Researcher: The target is a bacterial peptidyl-prolyl cis-trans isomerase. Its site is an aromatic pocket bordered by loops.

Target: MKPFLKHVCAAALLSLMAGAGIAADAVAPVDAKAMVTTASGLQYKDVKLGTGAVAKSGSKVNVHYTGWLQNPDGSTGKKFDSSRDRGQPFQFPLGGGQVIRGWDEGVQGMQVGGQRRLVIPAALGYGQRGAAGVIPPGATLIFDVELLGL

Starting minibinder: MTAEERLLRRIFEVAEEVGIEYYAWEKNEDGTFTLYYRPPYRPETFTLDELRRELRELRRRRAQ

The two are predicted to dock like this:
Amino acid sequence: MKPFLKHVCAAALLSLMAGAGIAADAVAPVDAKAMVTTASGLQYKDVKLGTGAVAKSGSKVNVHYTGWLQNPDGSTGKKFDSSRDRGQPFQFPLGGGQVIRGWDEGVQGMQVGGQRRLVIPAALGYGQRGAAGVIPPGATLIFDVELLGL
Amino acid sequence: MTAEERLLRRIFEVAEEVGIEYYAWEKNEDGTFTLYYRPPYRPETFTLDELRRELRELRRRRAQ
Repeated sequence: MKPFLKHVCAAALLSLMAGAGIAADAVAPVDAKAMVTTASGLQYKDVKLGTGAVAKSGSKVNVHYTGWLQNPDGSTGKKFDSSRDRGQPFQFPLGGGQVIRGWDEGVQGMQVGGQRRLVIPAALGYGQRGAAGVIPPGATLIFDVELLGL
Repeated sequence: MTAEERLLRRIFEVAEEVGIEYYAWEKNEDGTFTLYYRPPYRPETFTLDELRRELRELRRRRAQ
């Protein structure tokens, strides 16, 4: 009973994780707790838990963010944008389809005062098309998001 | 400069005046146009007629 369950769980978890747990640890240059991988393939990690209101679909959220391309080795690559560099928070309606899917999913459940790192595969970002001159085809994106308010 | 390129130039000029940050566009093989905003916004794809409608909408916003 116990030995076969452990063997099945380990094999199934490794398959289901798609290397997420092990790969997340291998590609997570920031010292922190384990990455979470969602069913969509989004990976995220709460760097800091907030104590305030919870962001949910329909919330008009206020954030600061920085975005980078992910290098092939999983490390953080070229920065392509930051609201902090502009000195202006970014506001959007969560779940409204105005931002890439990885954001509409990845900001869900954050609490005000929280900070979350998102690792967004191309399917939840800009796909194989990319964004000409800024996001290459097939790029995985890394975002740090701070939830400032709702 | 083609008529299409002039139209897109006008769209970008008016969009900037109303605070919309476009940074690129491309013409697709099917004749539609994909406009790129600052990340993390989603790109939007328009037909030529939709681009003309977009310019009219932007001009209305500018006039407010």

Modeller: Every structure and binding outcome here is computed, not measured. Each mutant is made from, and compared with, the best design so far, called the reference.

Researcher: Would T to W at position 34 and P to L at position 40 strengthen the binder's grip?

Modeller: No, the predicted grip weakens. Binder T34 only grazes target R129, but loop residue P40 nestles against target Y65, F90, V99, W103 and F143. Leucine may fit that pocket poorly, though the mutant has no reliable pose.

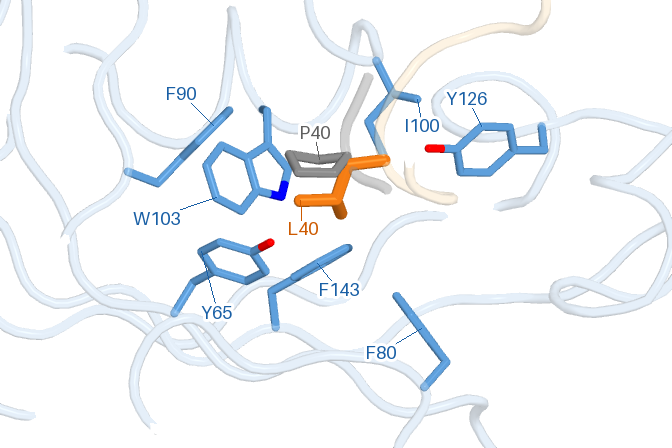
P to L at position 40, overlaid on the earlier pose near target Y65 and W103, with the old side chain gray, the new orange and the target blue. Only one of the repeated predictions is pictured each time, with dashes for its possible hydrogen bonds; some don't hold up in repeat predictions, and the text doesn't count them.

Researcher: Claim: L to I at position 8 with E to R at position 44 makes a better binder. Agree or disagree?

Modeller: Agree, it is predicted to bind better and becomes the reference. Neither helix position 8 nor strand position 44 steadily touches the target. The pose shifts and binder Y23 gains a hydrogen bond to target A132's backbone, suggesting an indirect benefit.

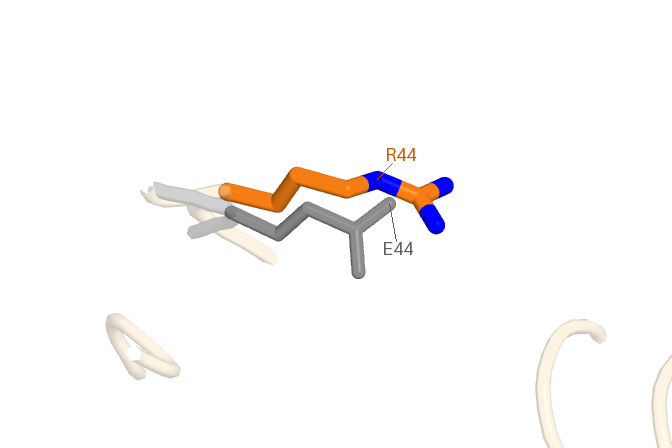
E to R at position 44, with no target residue close enough to draw.

Researcher: Does the binder hold tighter with P to V at position 39, R to L at position 42 and P to I at position 43?

Modeller: Seemingly not; its modelled grip loosens greatly, leaving no dependable pose. In the reference loop, P39 and P43 rest against target Y126, while R42 hydrogen-bonds to target V99's backbone. Losing two prolines may make this loop too flexible.

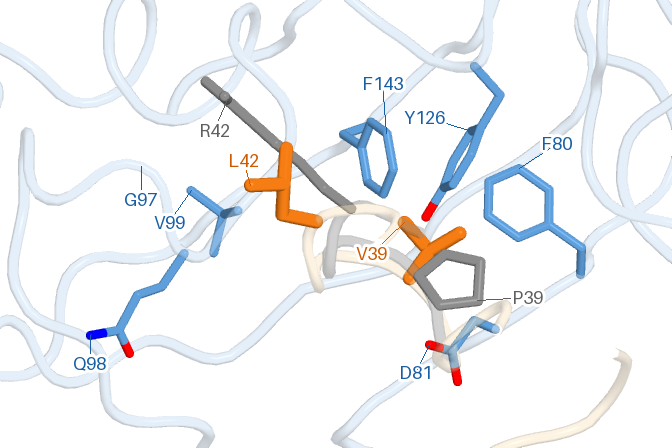
R to L at position 42 and P to V at position 39, near target F80, V99 and Y126.

Researcher: Is complex formation favoured or disfavoured by P to Y at position 40 and Y to A at position 41?

Modeller: Strongly disfavoured in the prediction, with the pose uncertain. Tyrosine probably overfills the pocket that holds binder P40, while alanine offers little to replace binder Y41's contact with target F90.

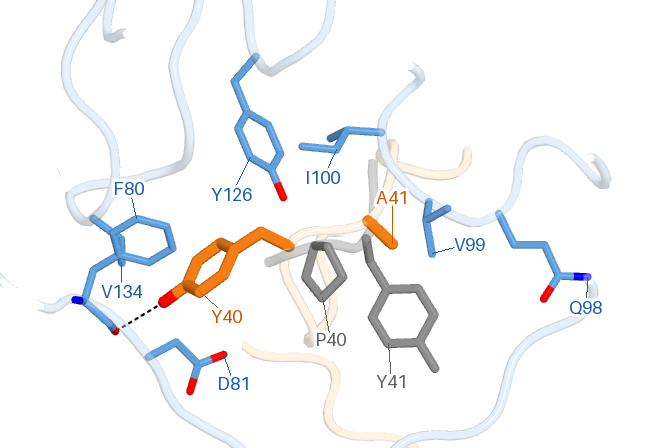
P to Y at position 40 and Y to A at position 41, near target F80, I100 and Y126.

Researcher: Where does the mutant with T to D at position 34 and Y to M at position 36 land?

Modeller: Below the reference, by prediction. On the binder's second strand, D34 forms a salt bridge with target R129, but M36 loses tyrosine's contact with target A131. Binder Y23 and N28 also lose hydrogen bonds, and these losses seemingly outweigh the bridge.

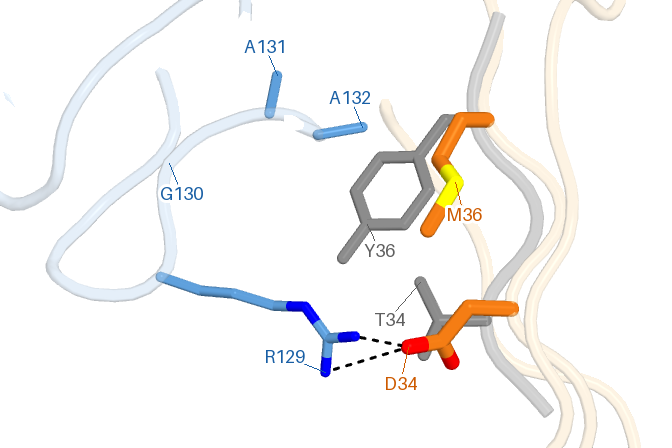
Y to M at position 36 and T to D at position 34, near target R129 and A131.

Researcher: Would Y to L at position 36, Y to W at position 37 and R to P at position 42 strengthen binding?

Modeller: No, computed binding weakens, and no clear pose emerges. Binder R42 shares a backbone hydrogen bond with target Q98, which proline, lacking an amide hydrogen, could disrupt. Removing binder Y36's ring from target A131 may also matter.

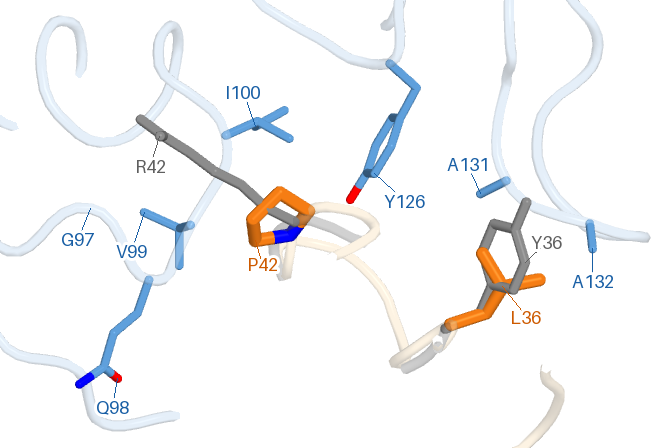
R to P at position 42 and Y to L at position 36, overlaid on the earlier pose near target Q98 and A131.

Researcher: Claim: R to W at position 38 with Y to L at position 41 beats the reference. Agree or disagree?

Modeller: Disagree; predicted binding is worse, and the pose shifts. Binder L41 keeps contact with target F90. Binder W38 touches target D81 and V134 but gives up arginine's salt bridge to D81, a plausible cost.

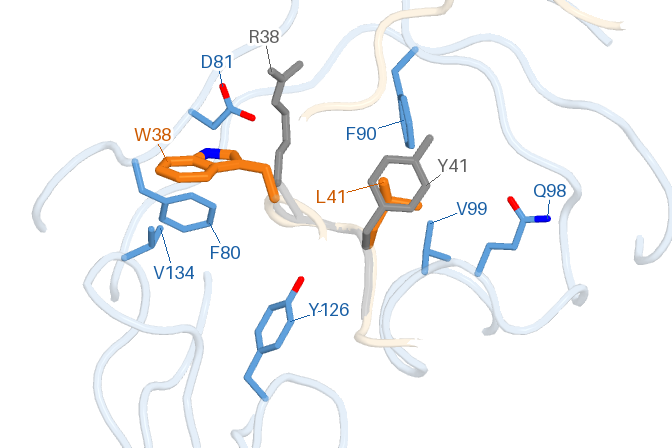
Y to L at position 41 and R to W at position 38, near target D81, F90 and V134.

Researcher: Does the mutant with E to A at position 16 and R to K at position 42 hold on more tightly?

Modeller: Seemingly yes, as modelled, so it becomes the reference. Binder K42 keeps the backbone bond with target Q98 and hydrogen-bonds to the backbone of target G97 instead of V99. Binder A16 makes no lasting contact but might stabilise its helix, so either mutation could be responsible.

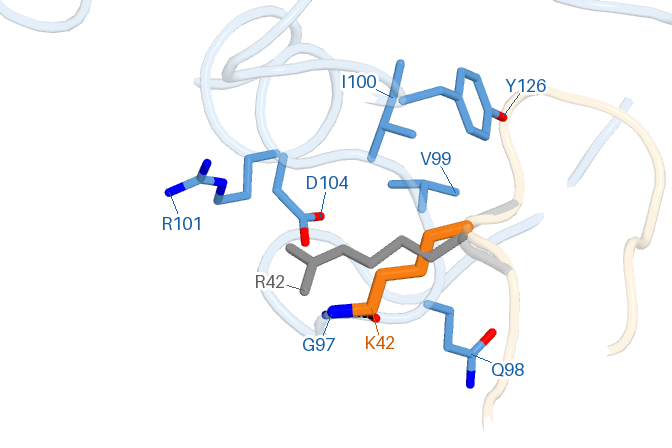
R to K at position 42, near target G97, Q98 and V99.

Researcher: Do Y to N at position 23 and N to E at position 28 favour or disfavour the complex?

Modeller: They are predicted to disfavour it. On the binder's first strand, E28 replaces a hydrogen bond to target R129 with a salt bridge. Binder N23 still touches target V134 but loses the bond to target A132's backbone, probably because asparagine is too short.

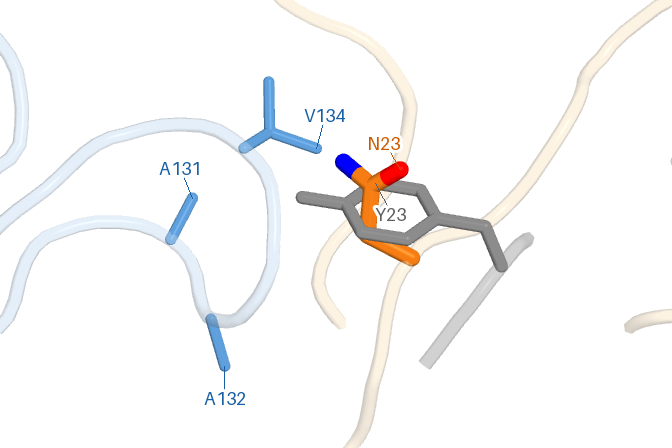
Y to N at position 23, near target A132 and V134.

Researcher: Where do A to E at position 3, Y to Q at position 37 and Y to M at position 41 put the binder?

Modeller: Far above the reference in the prediction, and all three carry forward. Like tyrosine, binder M41 lies against target F90 and Q98, while binder E3 and Q37 make no steady contact. Flexible methionine may fit more snugly, but the contacts don't explain the gain.

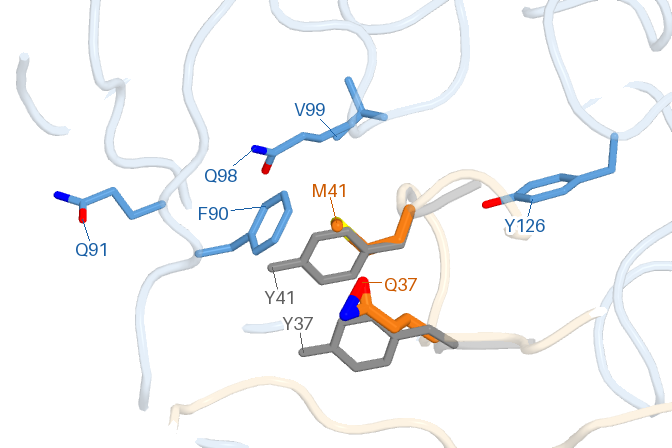
Y to M at position 41 and Y to Q at position 37, with target F90 and Q98.

Researcher: Would A to F at position 24 and E to L at position 26 strengthen the grip?

Modeller: No, it is expected to weaken. On the first strand, binder F24 settles against target A132, but uncharged L26 cannot keep the salt bridge to target R129. Binder T34 and Y36 also lose packing against that arginine, suggesting the bridge helps position it.

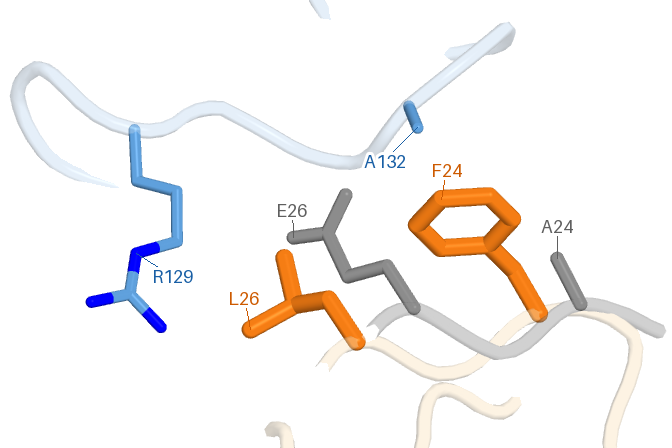
E to L at position 26 and A to F at position 24, near target R129 and A132.

Researcher: Claim: T to S at position 2 with V to L at position 18 improves binding. Agree or disagree?

Modeller: Disagree; predicted binding is about equal, so the reference stays. Both mutations, near the binder's start and in its first helix, are conservative, with no persistent target contact before or after.

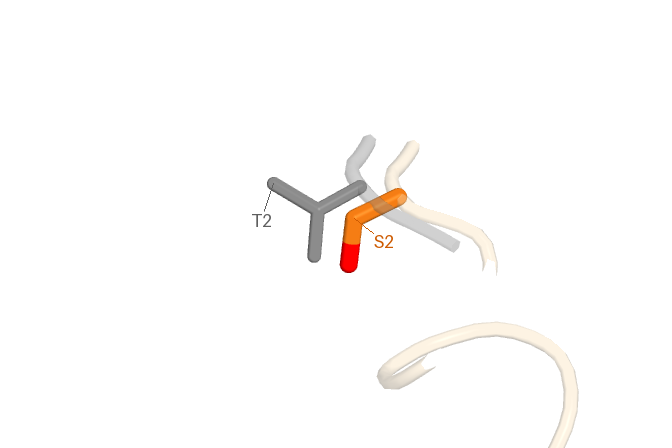
T to S at position 2, with no target residue near enough to show.

Researcher: Does the binder hold tighter with F to Y at position 33, M to R at position 41 and K to A at position 42?

Modeller: Seemingly not; its computed grip loosens. Binder R41 adds hydrogen bonds to target Q91 and Q98, but A42 loses lysine's bond to target G97, and Y33 makes no steady contact. That lost bond, or a charge beside target F90, may be the cost.

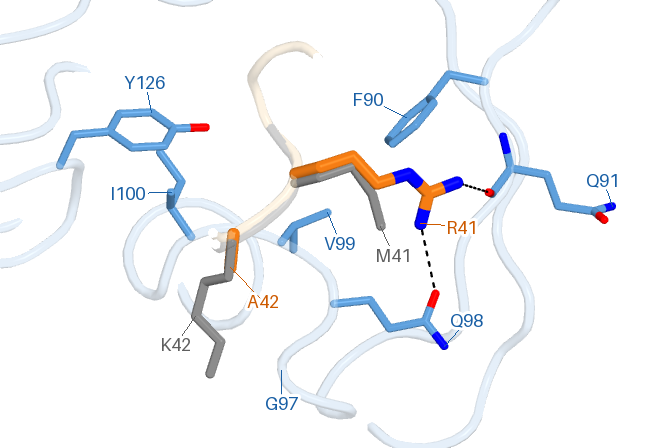
M to R at position 41 and K to A at position 42, near target F90 and G97, with the old binder overlaid on the new pose.

Researcher: Is the complex favoured or disfavoured by E to D at position 26 and M to V at position 41?

Modeller: Neither, by prediction, and the reference stands. Binder D26 keeps the salt bridge to target R129, and V41 still touches target F90, though not Q98. A shorter acid and a smaller hydrophobic residue apparently suffice.

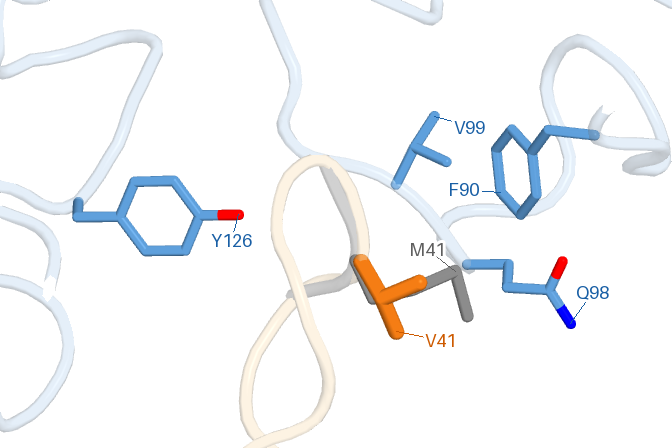
M to V at position 41, near target F90 and Q98.

Researcher: Where does the mutant with R to E at position 38 and P to F at position 40 land?

Modeller: Far below the reference, as modelled, without a trustworthy pose. Glutamate might ease repulsion between binder R38 and target R86, but could repel target D81. Phenylalanine is probably too bulky for the proline's pocket.

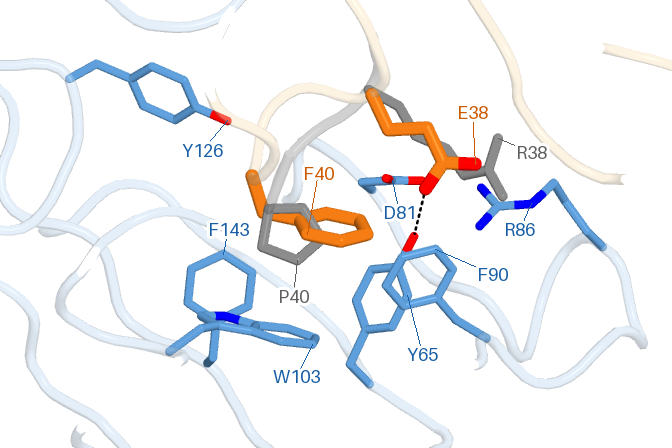
P to F at position 40 and R to E at position 38, near target D81, R86 and W103.

Researcher: Would N to F at position 28, P to F at position 39 and K to Y at position 42 strengthen binding?

Modeller: No, predicted binding weakens sharply. Both phenylalanines touch more target residues, yet the binder loses hydrogen bonds to target G97, R129 and A132, along with its E26 salt bridge. Extra bulk seemingly cannot replace those polar contacts.

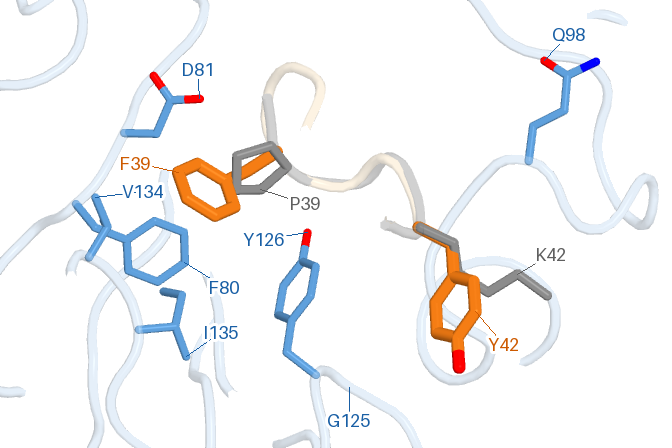
P to F at position 39 and K to Y at position 42, near target F80 and Q98, with the old binder overlaid on the new pose.

Researcher: Which design is best overall?

Modeller: The reference carrying E3, I8, A16, Q37, M41, K42 and R44. It is predicted to bind far better than the start, with a confidently modelled interface.

Its sequence: MTEEERLIRRIFEVAAEVGIEYYAWEKNEDGTFTLYQRPPMKPRTFTLDELRRELRELRRRRAQ

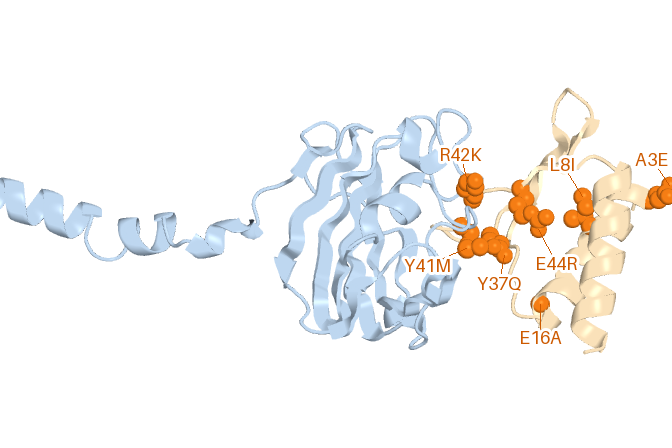
The final complex, target pale blue and binder pale orange, with side chains that differ from the start as orange spheres.

Researcher: What does this target want from a binder?

Modeller: The mutations come in groups, so individual preferences are inferences. The predictions favour a binder loop with P40 in the aromatic pocket, P39 and P43 against target Y126, and backbone hydrogen bonds to target Y65, Q98, I100 and Y126. They favour methionine or valine at position 41 beside target F90, and lysine at 42 reaching target G97.

On the binder's strands, they favour tyrosines at 23 and 36 against the target loop around A132, with an acid at 26 and asparagine at 28 holding target R129. They argue against replacing the loop prolines, putting tryptophan or glutamate at 38, or trading polar anchors for bulk.